# Shaping a nanobody against a DUF4939 protein

A lysine on one of the target's helices meets two kinds of chemistry at once: the starting nanobody offers it both a carboxylate and an aromatic ring. The target is a DUF4939 domain-containing protein, or possibly one domain of it, from the myrtle rust fungus Austropuccinia psidii MF-1.

Target sequence: MKAPEFFDGTQPFKVRSFIQSCQLIFHNDTVNFSQDRKKVLYATSFLIGRAEKWMEPYLFNLTNQDPRYLLNYWTLFESQLFTLFGDPNEVR

Starting nanobody: QVQLQESGGGLVQAGGSLRLSCAASGSIRSIDVMGWYRQAPGKQREFVAISIFIKNFYAGSVKGRFTISRDNAKNTVYLQMNSLEPEDTAVYYCNVEADNNNYWGQGTQVTVSA

Structure prediction before any mutation:
Amino acid sequence: MKAPEFFDGTQPFKVRSFIQSCQLIFHNDTVNFSQDRKKVLYATSFLIGRAEKWMEPYLFNLTNQDPRYLLNYWTLFESQLFTLFGDPNEVR
Amino acid sequence: QVQLQESGGGLVQAGGSLRLSCAASGSIRSIDVMGWYRQAPGKQREFVAISIFIKNFYAGSVKGRFTISRDNAKNTVYLQMNSLEPEDTAVYYCNVEADNNNYWGQGTQVTVSA
């Protein structure tokens, strides 16, 4: 199974392929990736550059109990990735 | 339940080195995150370093001086702290996320004298 390429947030056209690569990993190991938090942590491990810097505040507060915390929801992570690094003309 | 045991803290002169260890024991199927936070007197707990799957993240103030590593066979995370400064003085806490649960160690004191 091919791991995602590292994502640095400098090439908007790569956001979709990065997310799709992650989703293929999750689909092929549904037991290991039953929780969104683990999905977000996995994807975070491939972030570098601008994208890594974006995630650092969440990693500084990894145990935050806010029920809407980004680390706990794949859909929020995905939405923010498109908003911050994606092509503004692309449908989310 | 998972138990965490930190070790390796102590007193060291500025410019010195220490290596912290944190061993996780108990019923563990997978460990997703292992890391270190620290808290100096009168300050909030702050991030130091974490290891998530294949990547390590560092606070800016320790990057280049501290190195996190894991020994997965022993369920143990290490923090190699080089070029220590008095500002590094704190209680260092191990944090482990295993089997979708988060665990904290009891802390180990690191004191760096001028």

All structures and effects described here come from computation, and none from experiment. Numbering runs sequentially along each chain, without an antibody scheme. Mutations are always in the binder, and each design is compared with the parent sequence, the best one up to that point.

## CDR3 and CDR2 along the target's helices

The first design makes Asn102Asp in CDR3, where the asparagine rests against target Thr63. It comes out behind in the prediction. The aspartate finds no stable partner, and the binder's Tyr37 loses its hydrogen bond to the backbone of target Leu59. A charge with nothing to pair with probably suits this spot less than a neutral amide.

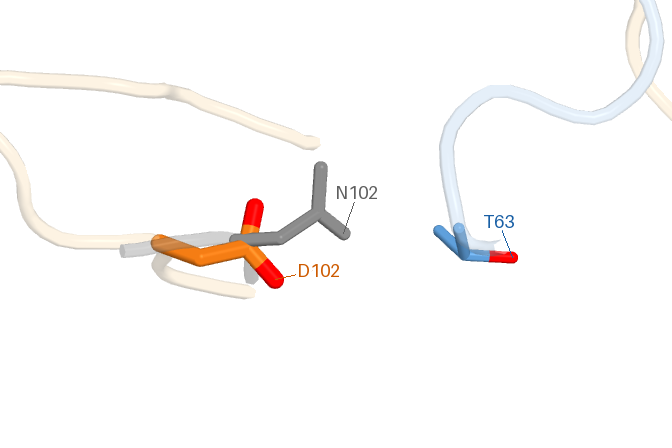
Asn102Asp beside target Thr63, with the old side chain in gray, the new one in orange and target residues in blue. Throughout, dashed lines are the polar contacts of just the one model drawn; the text counts only contacts that most of the models share.

Next come Ile54Asn, Phe57Ile and Glu97Trp together. In CDR2, Ile54 lies on target Phe6 and Phe46, and Phe57 on Thr44, Glu52 and Leu59; in CDR3, Glu97 forms a salt bridge with target Arg37. By the model, this design is less likely to bind. Asn54 trades its aromatic neighbors for a hydrogen bond to Ser45, Ile57 only grazes the target, and Trp97 touches Arg37 without pairing its charge. Any of these could be responsible.

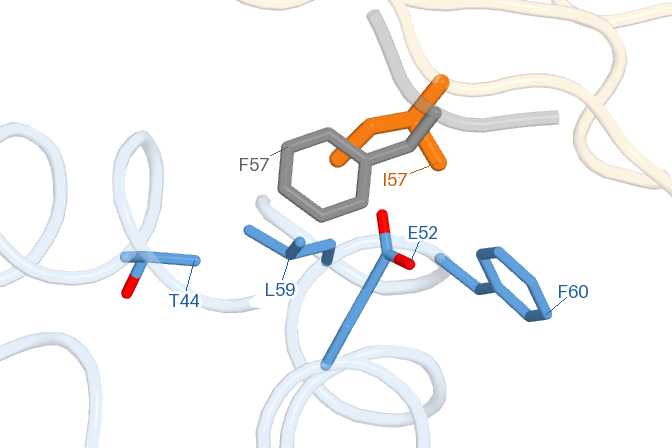
Phe57Ile with target Thr44, Glu52, Leu59 and Phe60.

Another design combines Ser30Lys, Phe53Leu and Asn102Ala. Ser30 brushes target Lys38, Phe53 spans Lys38, Leu41, Tyr42 and Ser45, and Asn102 meets Thr63. The prediction puts it behind the parent sequence. Leu53 keeps only Tyr42 and Ser45, Ala102 loses Thr63, and Lys30 just reaches Asn32. Reduced packing is a plausible cause, though the mutations cannot be separated.

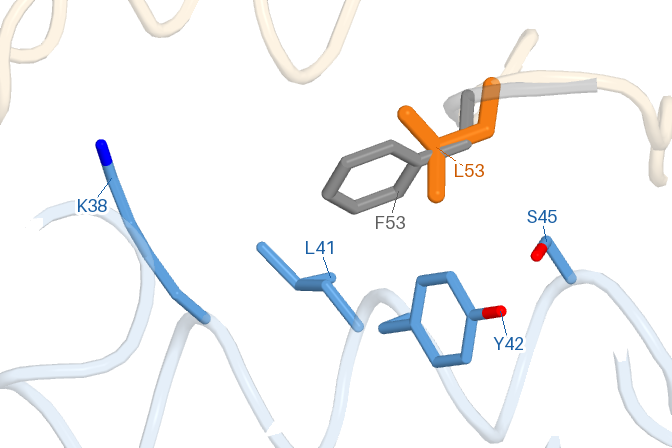
Phe53Leu with target Lys38, Leu41, Tyr42 and Ser45.

## Around the target's Arg37 and Lys38

Asp32Tyr removes CDR1's salt bridge to target Lys38, and comes with Asn95Gln, at a CDR3 residue that skims target Leu62. This design comes out ahead in the prediction and becomes the parent sequence. Tyr32 lies against both Lys38 and Leu41, while Gln95 remains marginal and the binder's Tyr37 loses its backbone hydrogen bond. A ring can cover a lysine's hydrocarbon stem and a leucine together, which may outweigh an exposed ion pair, although neither mutation is tested alone.

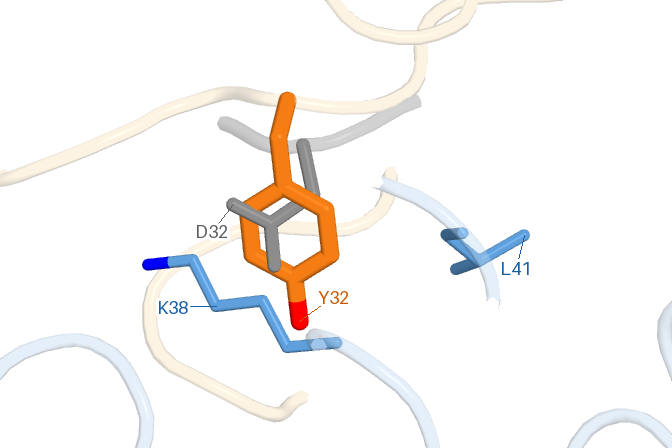
Asp32Tyr with target Lys38 and Leu41.

Glu97Tyr replaces the glutamate that pairs with target Arg37. The model finds the result less likely to bind. Tyr97 still lies against the arginine and hydrogen bonds to it, but the salt bridge is gone, which suggests that charge matters at this position.

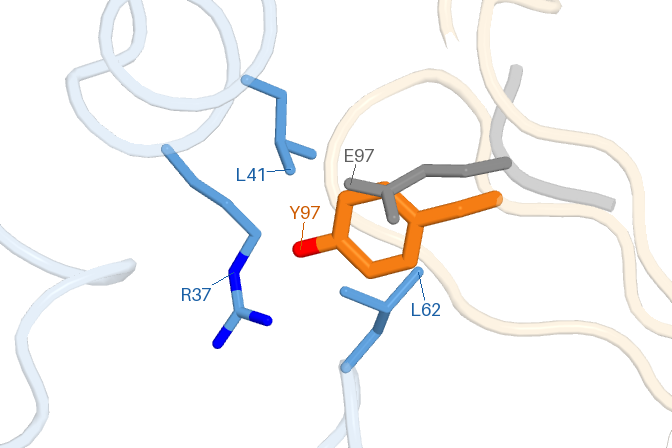
Glu97Tyr with target Arg37, Leu41 and Leu62.

## The patch at the target's Phe6 and Phe46

Ile54Arg puts a positive charge where the isoleucine contacts target Phe6 and Phe46. The design is about level in the prediction, and the parent sequence stays. Arg54 makes no lasting contact, so the isoleucine's packing seems dispensable.

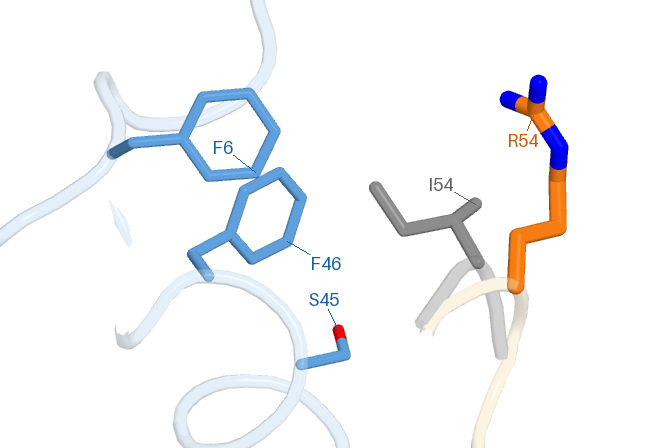
Ile54Arg with target Phe6, Ser45 and Phe46.

Ile54Arg, on the same patch, is then paired with Gln95Asn, which shortens the side chain skimming target Leu62. Again the modelled chance of binding hardly moves, and neither mutation is kept. Arg54 now reaches Phe46, Asn95 has no steady partner, and the binder's Ser30 hydrogen bonds to target Lys38. Position 95 appears to matter little, which points indirectly to Tyr32 as the source of the earlier gain.

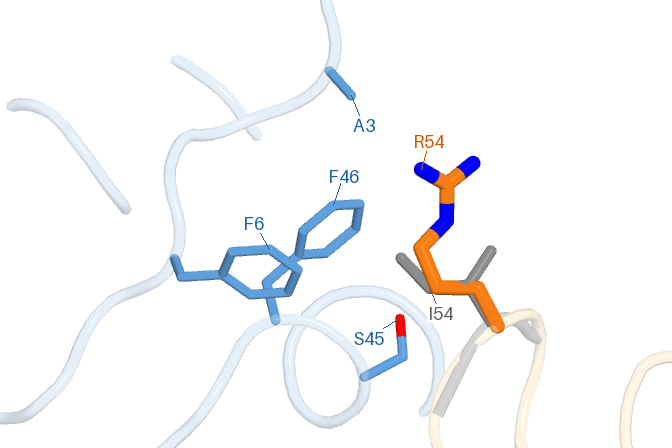
Ile54Arg with target Ala3, Phe6, Ser45 and Phe46.

## CDR2 and CDR1 near the target's leucines

Ile50Val, Phe53Val and Ile54Met alter CDR2 together. Ile50 sits on target Leu62, Phe53 on Lys38, Leu41 and Tyr42, and Ile54 on Phe6 and Phe46. The design falls far behind in the prediction. Val50 holds Leu62 and Met54 holds Phe46, but Val53 retains only Tyr42. Losing that ring is the leading suspect, though it is not isolated.

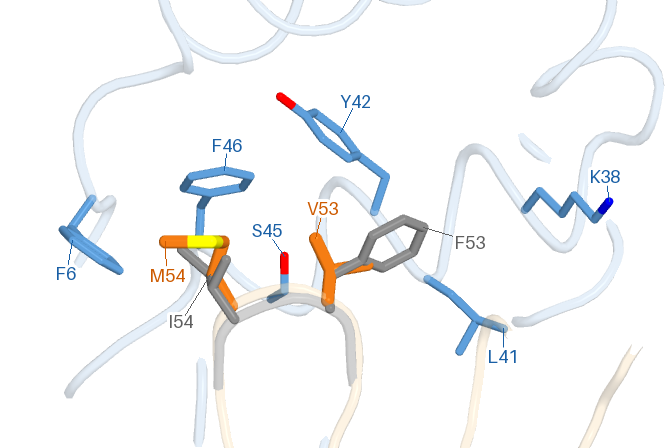
Phe53Val and Ile54Met with target Phe6, Lys38, Leu41, Tyr42, Ser45 and Phe46.

Ile50Ala, on its own, trims the side chain that presses on target Leu62. By the model this design is more likely to bind, and it becomes the parent sequence. Ala50 scarcely reaches Leu62, the binder's Ile54 picks up target Ser45, and its Ile52 leaves target Leu59. These contacts do not explain the gain; a smaller residue may let CDR2 settle more comfortably.

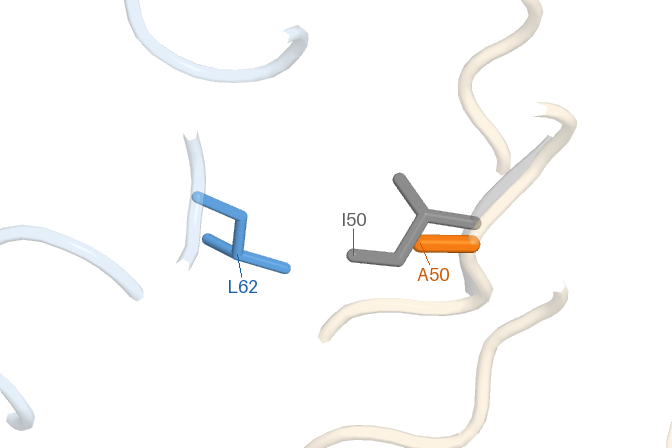
Ile50Ala beside target Leu62.

The next design carries Arg29Ser, Ile31Ser and Gln95Asn. Neither CDR1 residue has a steady target contact, and Gln95 only brushes Leu62. It comes out ahead in the prediction, and all three mutations carry forward. None of the new residues engages the target, but in CDR3, Asp99 gains a salt bridge to target Lys38 and Asn100 a hydrogen bond to target Gln35. The effect may be indirect, through loop shape or less positive charge near the target's basic residues.

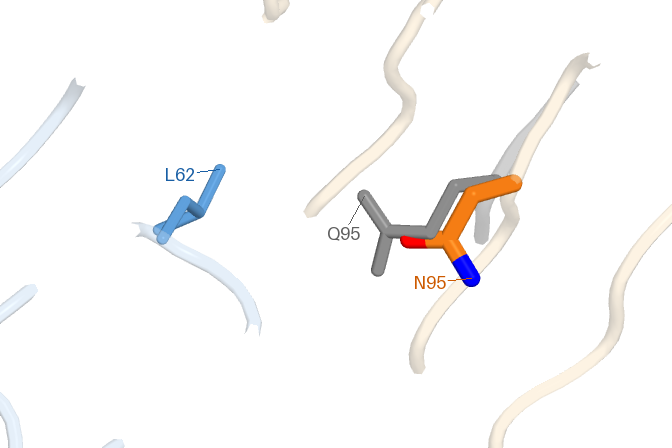
Gln95Asn beside target Leu62.

Ile52Lys and Phe53Tyr change adjacent CDR2 residues: Ile52 contacts target Leu41 and Leu62, and Phe53 contacts Lys38, Leu41 and Tyr42. The model makes this design much less likely to bind. It yields no reliable bound arrangement, so new contacts cannot be read. Burying a lysine between leucines would be costly, but the added hydroxyl may also contribute.

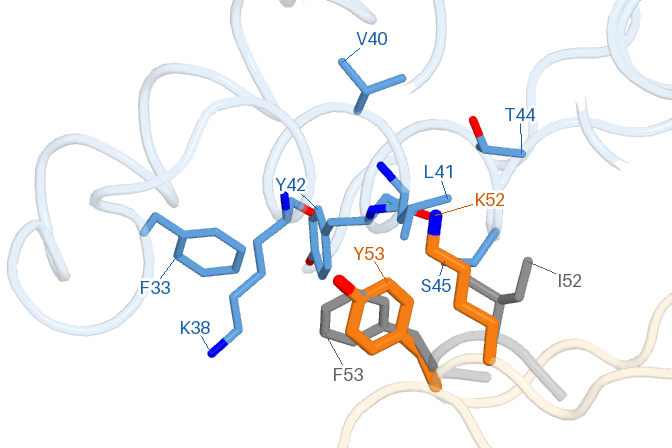
Ile52Lys and Phe53Tyr laid onto the parent's pose, near target Lys38, Leu41, Tyr42, Thr44 and Ser45.

## Beside the target's Ser45 and Glu52

Ile54Glu brings a negative charge to a position now touching target Phe6, Ser45 and Phe46. It lands far behind in the prediction. Glu54 barely meets Ser45, and the disturbance spreads, with the binder's Tyr32 losing both Lys38 and Leu41. Since arginine was tolerated in an earlier parent, lost packing alone is an unlikely explanation. A carboxylate may be particularly unwelcome beside these aromatic rings.

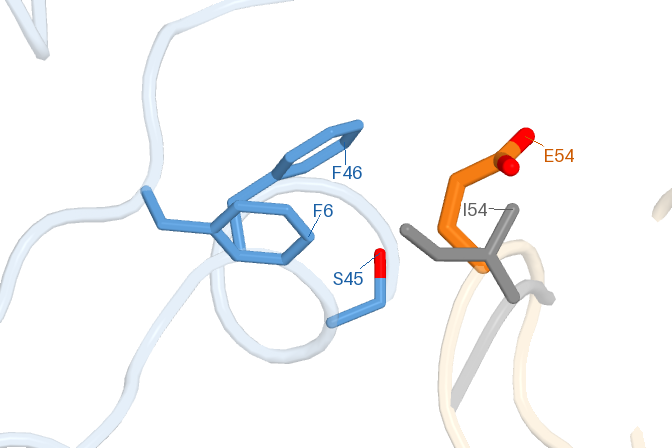
Ile54Glu with target Phe6, Ser45 and Phe46.

Phe57Leu removes the ring lying across target Thr44, Ser45, Glu52 and Leu59. Binding becomes far less likely, by the model. Leu57 shifts to Glu56, Leu59 and Phe60, and the binder's framework Lys63 loses a salt bridge to target Glu56. Hydrophobicity alone seems insufficient: like isoleucine earlier, leucine fails to reach Thr44.

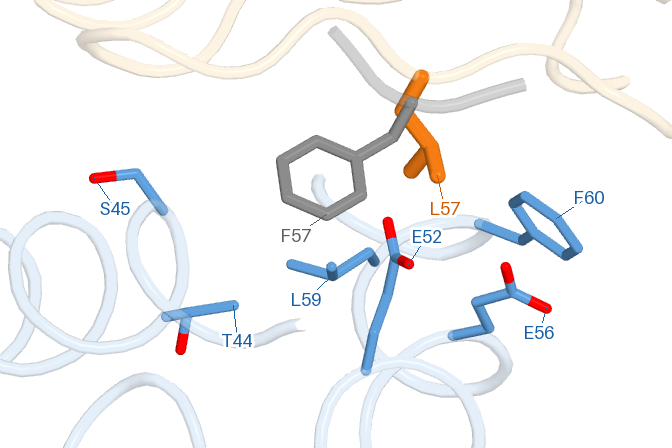
Phe57Leu with target Thr44, Ser45, Glu52, Glu56, Leu59 and Phe60.

## Across the three loops

Ala50Ile restores bulk where alanine grazes target Leu62, and Glu97Asp shortens the residue paired with target Arg37. The prediction places this design well behind, by a large margin. Ile50 rests on Leu62 again and Asp97 keeps the salt bridge, but loses the packing against Arg37. The binder's Asp99 also lets go of target Lys38. Undoing the favorable alanine probably accounts for part of the drop, so the aspartate's share is uncertain.

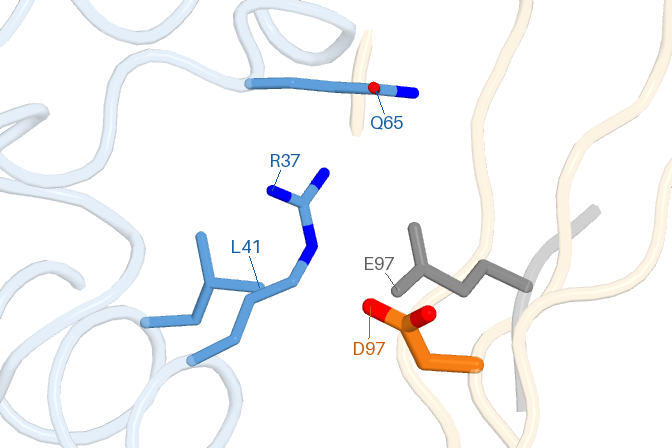
Glu97Asp with target Arg37, Leu41 and Gln65.

Val33Trp, Phe57Trp and Ala59Val enlarge three side chains. Val33 lightly touches target Leu41 and Leu62, Phe57 covers Thr44, Ser45, Glu52 and Leu59, and Ala59 skims Phe60. The design comes out behind in the prediction. Trp33 spreads over the target's leucines, Trp57 extends to Met55 and Glu56, and Val59 meets Phe60. However, the binder's Tyr37 and Trp104 both leave target Thr63, so the combined bulk may displace the framework.

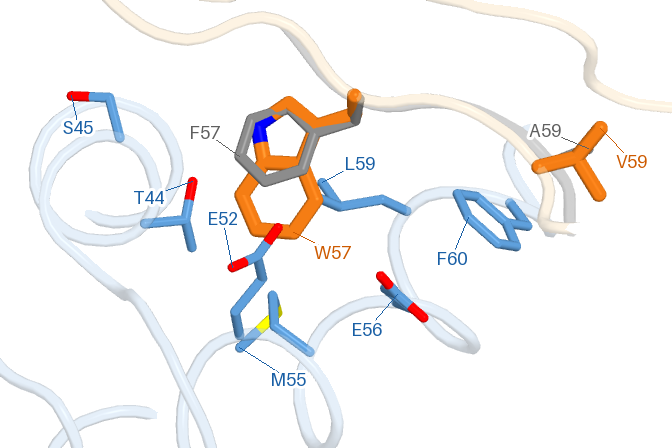
Phe57Trp and Ala59Val with target Thr44, Ser45, Glu52, Met55, Glu56, Leu59 and Phe60.

Tyr32Phe takes the hydroxyl off the ring that covers target Lys38 and Leu41. The design is about as likely to bind by the model, and the parent sequence is retained. Phe32 makes the same contacts, implying that the ring does the work.

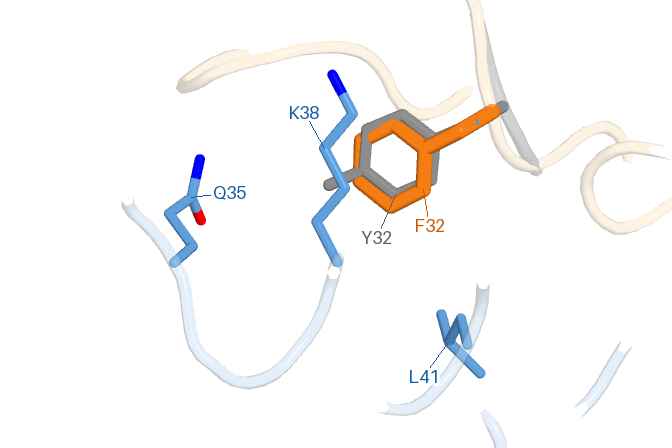
Tyr32Phe with target Gln35, Lys38 and Leu41.

## What the predictions favor

The best design carries Arg29Ser, Ile31Ser, Asp32Tyr and Ile50Ala, with position 95 back at asparagine. It comes out far ahead of the start in the prediction, and its interface is modelled with confidence.

Best design: QVQLQESGGGLVQAGGSLRLSCAASGSISSSYVMGWYRQAPGKQREFVAASIFIKNFYAGSVKGRFTISRDNAKNTVYLQMNSLEPEDTAVYYCNVEADNNNYWGQGTQVTVSA

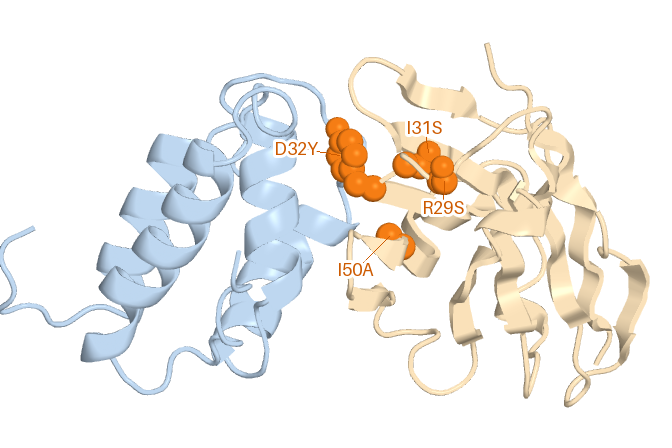
The whole final complex, with the target in pale blue, the binder in pale orange and side chains that differ from the start as orange spheres.

The predictions favor aromatic rings along the target's helices: tyrosine or phenylalanine at binder position 32 over Lys38 and Leu41, and phenylalanine at 57 over Thr44, Ser45, Glu52 and Leu59. Phe53 and hydrophobic Ile52 also look worth keeping, though they are only mutated in combinations. Position 50 does better with alanine than isoleucine, and the serines at 29 and 31 are favored as part of a group.

Complementary charges surround this core. The binder's Glu97 and Asp99 pair with target Arg37 and Lys38, and its Lys55 and Lys63 with target Glu52 and Glu56; only Glu97 is tested directly. Framework residues Tyr37 and Trp104 rest on target Thr63, and Phe47 on target Phe60.

The model disfavors acids at binder positions 54 and 102, an aromatic in place of Glu97, smaller aliphatic residues at 57 and probably 53, and added bulk at 33, 57 and 59 together. Designs that put lysine at 52 alongside tyrosine at 53 are also best avoided, as no reliable complex is predicted for that pair.